# Fitting an antibody to an acidic and aromatic surface

A surface that mixes carboxylates with aromatic rings poses two chemical problems: the rings offer nonpolar area to cover, but covering them can strip water from neighbouring charges, which then need polar partners. An antibody Fv faced such a site on 6-carboxy-5,6,7,8-tetrahydropterin synthase from Bacteroidales.

Target sequence: MYFVSKRLEISIAHHLKTSYDKRCQHLHGHNAIVTIYCQSDTLNEDGMVIDFKKIKDLIMQKFDHKYLNEEFEFNPTAENLAYWICQEIPQCYKVKFQESEGNIAVYVKEGFENCCL

Starting Fv: VH: QVQLVQSGAEVKKPGASVKVSCKASGYTSKASATNWMRQAPGQGLEWMGWIADFNGETKYADKFQGRVTFTLDTSISTAYMELSRLRSDDTAVYYCARSRSSGGPGLSYWGQGTLVTVSS VL: DVVMTQSPLSLPVTLGQPASISCRSSQSPPPSNRNSNLHWYLQKPGQSPQLLIYKVSNRASGVPDRFSGSGSGTDFTLKISRVEAEDVGVYYCMQFRDNSRTFGQGTKLEIK

In silico complex, binder last:
Amino acid sequence: MYFVSKRLEISIAHHLKTSYDKRCQHLHGHNAIVTIYCQSDTLNEDGMVIDFKKIKDLIMQKFDHKYLNEEFEFNPTAENLAYWICQEIPQCYKVKFQESEGNIAVYVKEGFENCCL
Amino acid sequence: QVQLVQSGAEVKKPGASVKVSCKASGYTSKASATNWMRQAPGQGLEWMGWIADFNGETKYADKFQGRVTFTLDTSISTAYMELSRLRSDDTAVYYCARSRSSGGPGLSYWGQGTLVTVSS
Amino acid sequence: DVVMTQSPLSLPVTLGQPASISCRSSQSPPPSNRNSNLHWYLQKPGQSPQLLIYKVSNRASGVPDRFSGSGSGTDFTLKISRVEAEDVGVYYCMQFRDNSRTFGQGTKLEIK
């Protein structure tokens, strides 16, 4: 069983709705750091779990320099974004989404809670 | 492949409510939302809103706010649309639709449609 | 309120000839992200709608390359380079904006 990870820095903008402050919605742009963890029992024809370039292209195309509220049908919290990324990549079992320094969300696919990297 | 199967046609009287189901089979992303549209006879498509699968978050089109409710039963992969205080101009085919698991707001999978007829 | 205006509403075309459908949004996009969320659907007679083009210019899976989309800002176009009999139906543009969807009123394509 093989394990790999890819770490990316992306520039995003979003605003988040909360139940107690619907009037104060400010657009915030910032850099976020996302780490995508993948595994496979076998390697592809080029000897990889997944091509790191494919991970990079997907993430950069969807997130980088984007206003995330116009990209998704949900409130784009770090938790929801981590879940979304993990569902998009078949080999993915874990996503760590750092929205800002010290503010990190992690999603782990069912069955991988005690796994690995 | 993903399939969306809707409940059967319904005939209702004005003032009643209708609840249409949309069952997904095959693989679908939990990060996707179920969208609802309707199409009156001889008319165009009209978006009614969406419900996000994993947390039940909803968005309703302004025209339907206060009359429509979306719900989910995730144990059977089924979304529901309930429209209340029906009028004759609510007669339409109602569709559910979802995007691909790979994302994007394009609606790749559509149910077969449910005819709701509202008549006295 | 976003309004999507299609033109023409009725489009009779001779088999093998090109066709062009226009879609205009009532709202200007943000300067940095002009055209990412405009989509095109075909509803063939008696069928559910099907996705043709997503995000302005990307063909959905299984859509022939005679279909192409273009546009930016508020003005978008769907082109069919050579109309075939199977292309008959109603074409809708749809914009996803502010977590909401708005369809154009539809363009009925018919063979002359």
């Amino acid at each position: 069983m093989y394990f790999v990870s890819k770490r990316l820095e992306i520039s995003i903008a979003h605003h988040l709705k909360t139940s107690y402050d619907k009037r104060c919605q400010h657009l915030h742009g910032h850099n976020a750091i996302v780490t995508i963890y993948c595994q496979s029992d076998t390697l592809n024809e080029d000897g990889m779990v997944i091509d790191f370039k494919k991970i990079k292209d997907l993430i950069m195309q969807k997130f980088d320099h984007k206003y995330l509220n116009e990209e998704f049908e949900f409130n784009p919290t770090a938790e929801n974004l981590a879940y979304w990324i993990c569902q998009e990549i078949p080999q993915c079992y874990k996503v760590k989404f750092q929205e800002s320094e010290g503010n990190i969300a992690v999603y782990v696919k069912e069955g991988f809670e005690n796994c690995c990297l | 492949q993903v399939q969306l199967v809707q409940s059967g046609a319904e005939v209702k009287k004005p003032g009643a409510s209708v609840k249409v189901s949309c069952k997904a089979s095959g693989y679908t992303s939990k990060a996707s939302a179920t969208n609802w549209m309707r199409q009156a006879p001889g008319q165009g498509l009209e978006w009614m809103g969406w419900i996000a699968d994993f947390n039940g978050e909803t968005k309703y089109a302004d025209k339907f706010q206060g009359r429509v409710t979306f719900t989910l039963d995730t144990s059977i992969s089924t979304a529901y649309m309930e429209l209340s205080r029906l009028r004759s101009d609510d007669t339409a085919v109602y569709y559910c639709a979802r995007s691909r698991s790979s994302g994007g707001p394009g609606l790749s999978y559509w149910g077969q449609g449910t005819l709701v007829t509202v008549s006295s | 309120d976003v309004v999507m205006t299609q033109s023409p509403l009725s489009l009779p075309v001779t088999l093998g000839q090109p066709a062009s459908i226009s879609c205009r949004s009532s709202q200007s996009p943000p300067p940095s992200n002009r055209n990412s969320n405009l989509h095109w659907y075909l509803q063939k007679p008696g069928q559910s709608p099907q996705l043709l083009i997503y995000k302005v210019s990307n063909r959905a899976s299984g859509v022939p390359d005679r279909f192409s989309g273009s546009g930016s800002g508020t003005d978008f176009t769907l082109k069919i380079s050579r109309v075939e009999a199977e292309d008959v139906g109603v074409y809708y543009c749809m914009q996803f904006r502010d977590n909401s969807r708005t369809f154009g009123q539809g363009t009925k394509l018919e063979i002359k």

All structures and binding changes were computed from modelled interfaces, not measured. Numbering is sequential along each chain; antibody residues are labelled heavy or light, and unlabelled residues belong to the target.

Initially, target E73 formed a salt bridge with light R101 and a hydrogen bond with heavy N35, and lay against heavy A33, heavy W50 and light F96. Heavy A31 touched target Y83 and W84. Each variant was built from and compared with the current lead, at first this starting design.

## Heavy A33→K + heavy S99→Y + light R101→Y

A lysine and two tyrosines were predicted to weaken binding greatly. All three positions had bordered E73, and the variant could not be placed reliably. Enlarging two small residues may have crowded the glutamate as its arginine partner was removed.

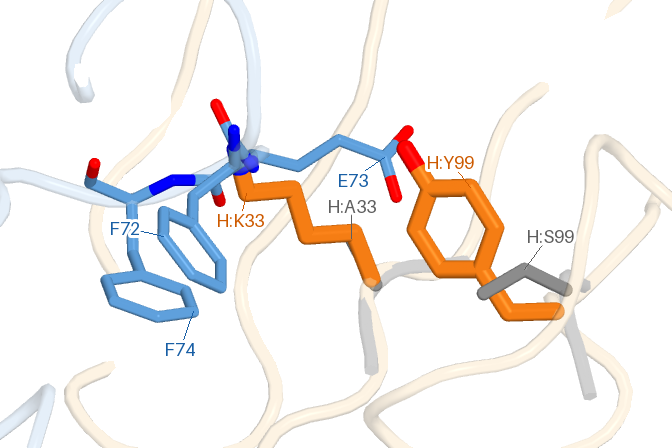
Heavy S99→Y and A33→K, overlaid on the earlier pose near target F72, E73 and F74, with old side chains gray, new ones orange and target residues blue. In every panel, a dashed line is a polar contact in that particular model; the text goes by what most predictions agree on, which may be fewer bonds.

## Heavy A31→W + light D98→R

With tryptophan and arginine introduced, the Fv was predicted to bind worse. The arginine removed a negative charge near E70, but the bulky indole may not have fitted where alanine met Y83 and W84. No dependable pose was available to check this.

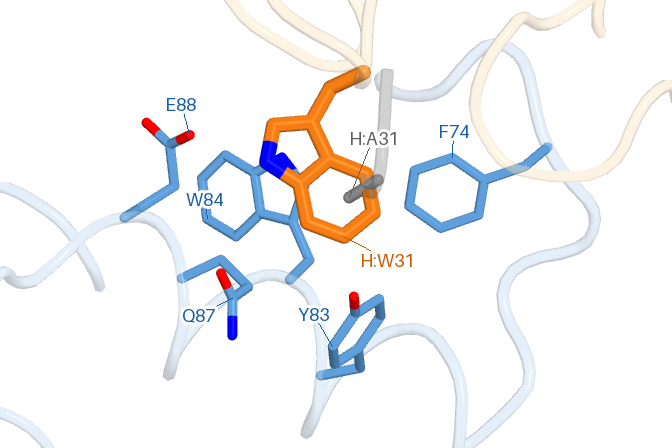
Heavy A31→W beside target Y83, W84 and Q87.

## Heavy W50→H + heavy F54→D + heavy S101→Y

The histidine, aspartate and tyrosine combination was computed to be unfavorable. Heavy W50 had rested against E73 and heavy F54 against N80, while heavy S101 only grazed E88. Losing two large hydrophobic side chains was a plausible cost, although the new geometry remained uncertain.

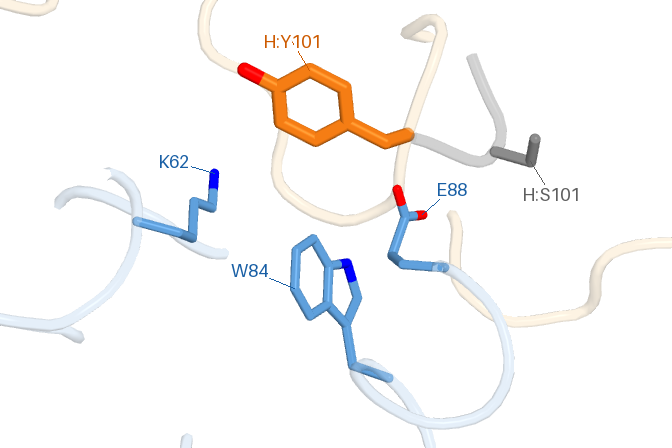
Heavy S101→Y near target K62, W84 and E88.

## Heavy L107→I + light N99→L

Introducing isoleucine and leucine improved the modelled interface. Light N99 had hydrogen-bonded to the backbone of N69 and F72; leucine instead lay against F74 and N75, offering the phenyl ring a nonpolar neighbour. Heavy 107 made no persistent target contact in either form.

The Fv also shifted: heavy S32 and the heavy A33 backbone gained hydrogen bonds to E73, heavy W50 moved from E73 to F74, and light K55 left the like charge of K62. Neither mutation could be credited alone, and both entered the current lead.

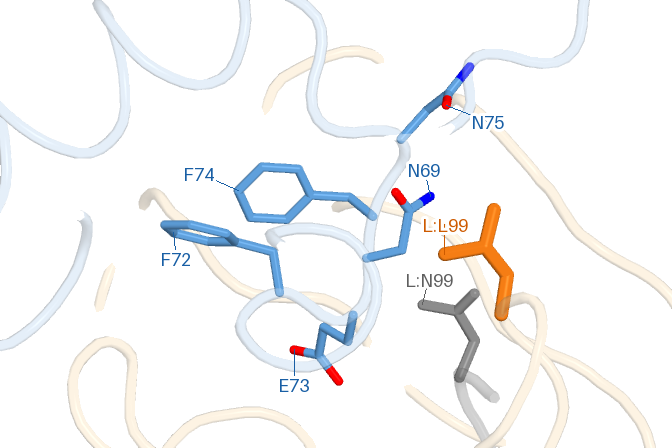
Light N99→L with target N69, F72, F74 and N75.

## Heavy F54→H + light F96→I

Replacing two phenylalanines with histidine and isoleucine was predicted to weaken binding. Histidine kept contact with F74 and Y83 and hydrogen-bonded to N80, but light I96 touched E70 instead of E73. In the shifted pose, E73 lost its bonds to heavy S32 and the heavy A33 backbone, perhaps outweighing the gains.

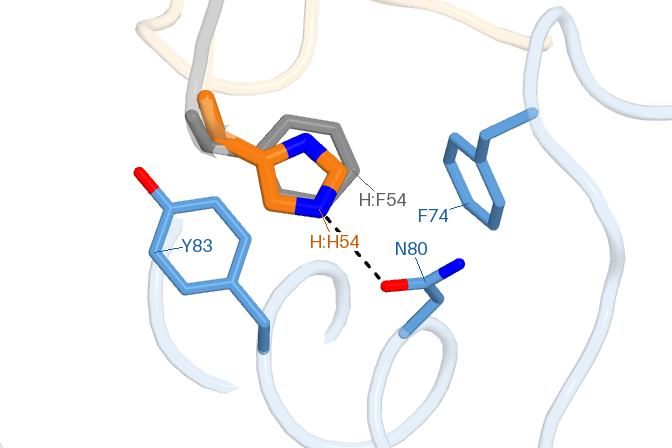
Heavy F54→H among target F74, N80 and Y83.

## Heavy W50→V + light N37→H

With valine and histidine in place, the modelled interface deteriorated. Light H37 preserved the hydrogen bond to the E70 backbone and added packing. Valine, however, seemed too short to reach F74 as tryptophan had, and the same two heavy-chain bonds to E73 disappeared.

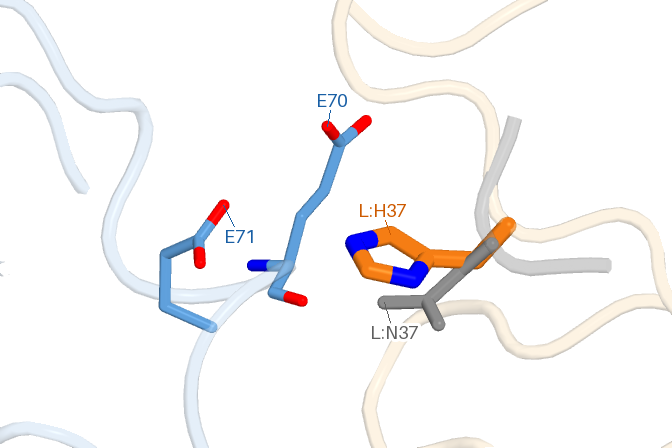
Light N37→H beside target E70 and E71.

## Heavy S99→K + heavy G104→Y

The variant carrying lysine and tyrosine in CDR-H3 was predicted to bind far more weakly. Heavy S99 had hydrogen-bonded to E73, whereas lysine lay against it without forming a salt bridge. Tyrosine found no lasting partner. A short hydroxyl may have suited this space better than a long cation.

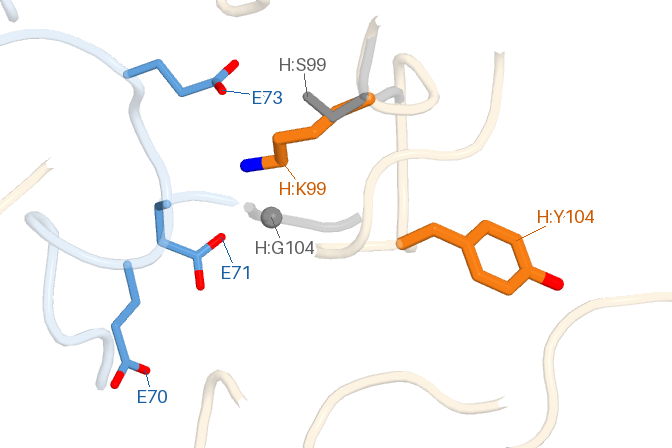
Heavy S99→K and G104→Y near target E70, E71 and E73, with the old binder overlaid on the new pose.

## Light P31→Y + light S32→E + light R34→G

Placing tyrosine, glutamate and glycine in CDR-L1 left predicted binding essentially unchanged. Tyrosine gained packing against Y67 and E70 and a hydrogen bond to E70, while the other two positions stayed peripheral. The added contacts brought no net benefit, and the mutations were not retained.

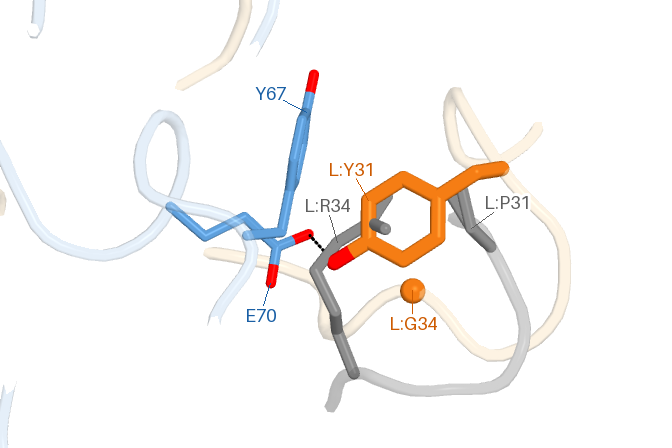
Light P31→Y and R34→G near target Y67 and E70.

## Heavy A31→V + heavy A33→S + heavy P105→G

Valine, serine and glycine together were computed to be unfavorable. Valine kept alanine's contacts with Y83, W84 and Q87, and serine still engaged E73. Glycine lost proline's contact with E71 and may have loosened the loop; the bond from heavy S32 to E73 also vanished.

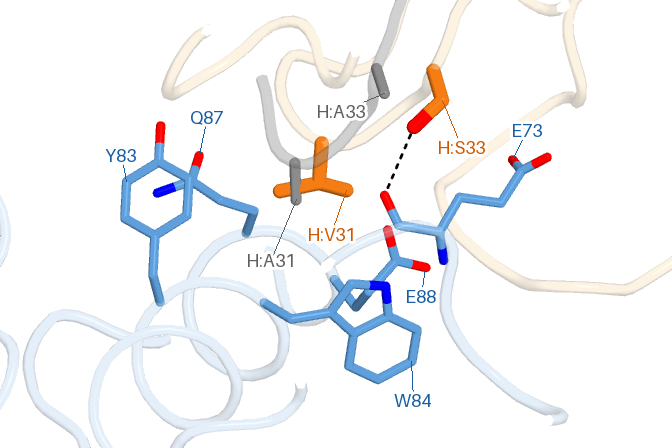
Heavy A31→V and A33→S with target E73, Y83, W84 and Q87.

## Heavy N35→Y + heavy S101→G + heavy S102→K

On substitution with tyrosine, glycine and lysine, the modelled interface deteriorated sharply. The asparagine had sat near E73, and both serines had skirted K62, W84 and E88. Crowding near E73 was possible, but without a trustworthy pose the cause stayed unresolved.

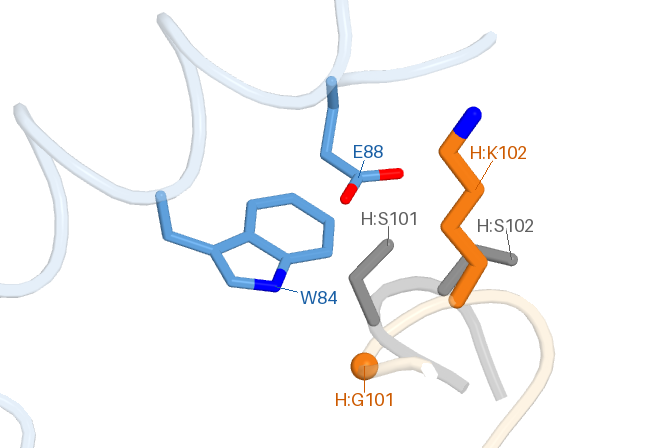
Heavy S101→G and S102→K near target W84 and E88.

## Heavy G104→W + light R34→G

Tryptophan paired with glycine was predicted to strengthen binding, and both joined the current lead. Their own contacts explained little: tryptophan only brushed E73, and glycine had no stable partner. Elsewhere, heavy P105 gained contact with F72 and light N37 a hydrogen bond to E70, while light K55 lost its salt bridge to E71. The benefit may have come indirectly, through loop shape.

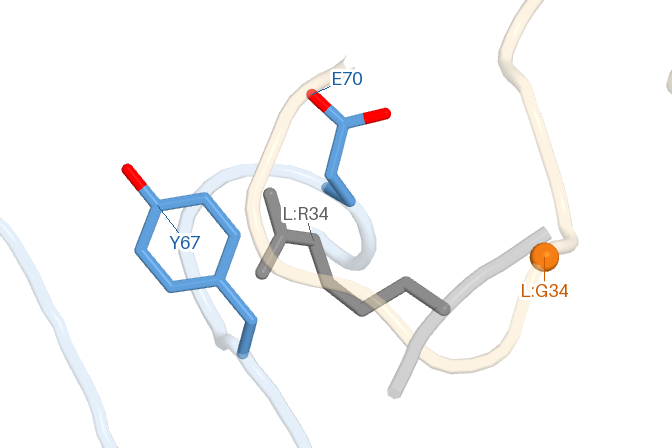
Light R34→G near target Y67 and E70.

## Heavy W104→G + light P31→Y

With glycine restored and tyrosine added, the Fv was predicted to bind worse. Light P31 had by now settled against L27 and Y67; tyrosine kept only L27, and light P30 lost E70, although the salt bridge to E71 returned. Since light Y31 and light G34 had both occurred in the neutral variant, the comparison suggested that heavy W104 mattered, without isolating it.

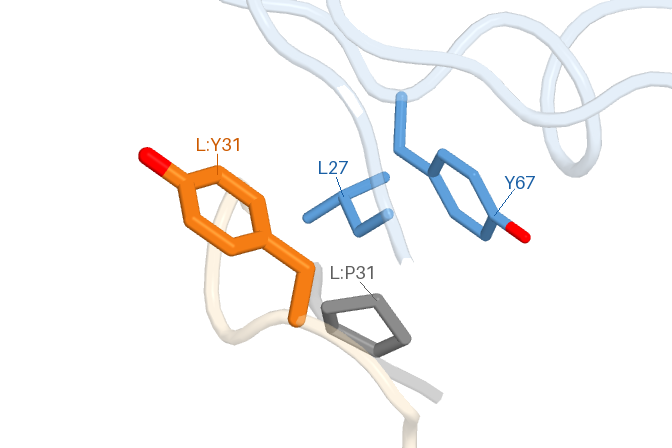
Light P31→Y beside target L27 and Y67.

## Heavy N35→R + heavy W50→K

The arginine and lysine pair was computed to be strongly unfavorable. Arginine did form a salt bridge with E73, and lysine bonded to that residue's backbone. However, tryptophan's packing against F74 was lost, as were hydrogen bonds from the heavy A33 backbone to E73 and from heavy N55 to N80. Charge pairing probably could not repay those losses and the desolvation of two cations.

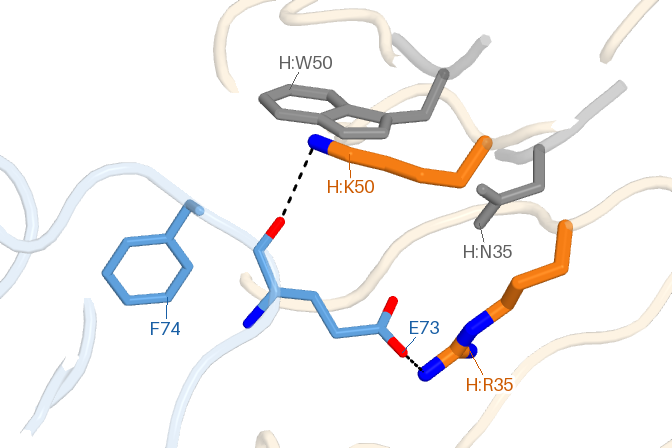
Heavy N35→R and W50→K with target E73 and F74.

## Heavy A33→L + light F96→Y + light R101→Y

The variant with leucine and two tyrosines was predicted to bind more tightly and became the current lead. Leucine kept contact with E73 but lost alanine's backbone bond. Light Y96 retained the ring's packing against F72 and E73 and added a hydrogen bond to the F72 backbone. Light Y101 replaced the E73 salt bridge with a hydrogen bond and packing.

Heavy S102 also gained contacts with E73 and F74, and the heavy G103 backbone bonded to K62, although some contacts with W84 and N80 were lost. Neutral donors within a packed enclosure apparently suited E73. Light Y101 had earlier accompanied a large predicted loss, so its partners seemed to matter.

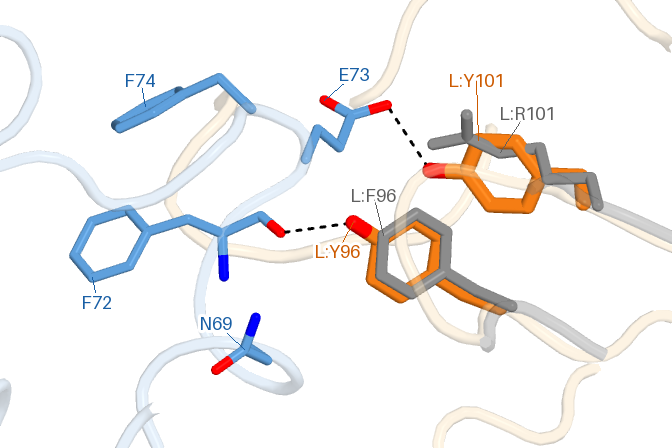
Light F96→Y and R101→Y with target F72, E73 and F74.

## Heavy L33→K + heavy S102→E + light Y96→F

Lysine, glutamate and a restored phenylalanine were predicted to weaken binding severely, and were not kept. No reliable pose emerged. Phenylalanine lacked the hydroxyl that presumably bonded to F72, and the heavy-chain mutations put charges where neutral residues had met E73 and F74; any of these could have contributed.

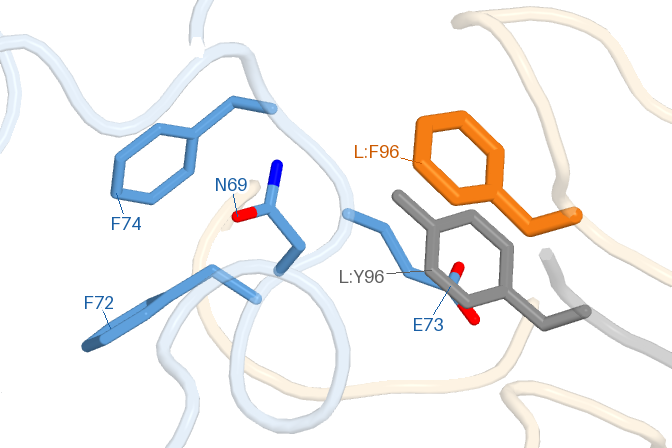
Light Y96→F near target F72, E73 and F74.

## The resulting design and the site's preferences

The best design combined heavy A33→L + G104→W + L107→I with light R34→G + F96→Y + N99→L + R101→Y, and was predicted to bind far better than the starting Fv.

Final Fv: VH: QVQLVQSGAEVKKPGASVKVSCKASGYTSKASLTNWMRQAPGQGLEWMGWIADFNGETKYADKFQGRVTFTLDTSISTAYMELSRLRSDDTAVYYCARSRSSGWPGISYWGQGTLVTVSS VL: DVVMTQSPLSLPVTLGQPASISCRSSQSPPPSNGNSNLHWYLQKPGQSPQLLIYKVSNRASGVPDRFSGSGSGTDFTLKISRVEAEDVGVYYCMQYRDLSYTFGQGTKLEIK

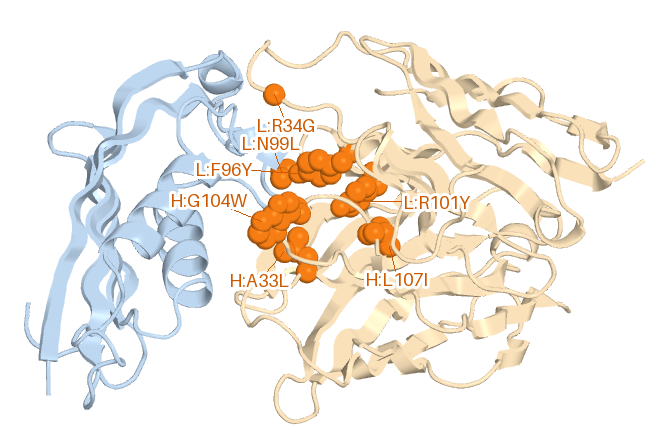
The final complex, with the target pale blue, the binder pale orange and mutated side chains as orange spheres.

In this confidently modelled complex, the predictions favored surrounding target E73 with neutral hydrogen-bond donors (heavy N35, heavy S99 and light Y101) and packing groups (heavy L33, heavy P105 and light Y96). They favored hydrophobic cover for F74 from heavy W50, heavy F54 and light L99, and a small residue at heavy 31 against Y83. Tryptophan at heavy 104 appeared useful despite little direct contact. Salt bridges lay elsewhere, from light R97 to E70 and light D98 to K17.

Although mutations were always tested in groups, the predictions consistently disfavored variants that replaced the aromatics at heavy 50 or 54, and most strongly those that added lysine or arginine to the heavy chain around E73. For this acidic site, they favored close packing and well-placed neutral donors over added positive charge.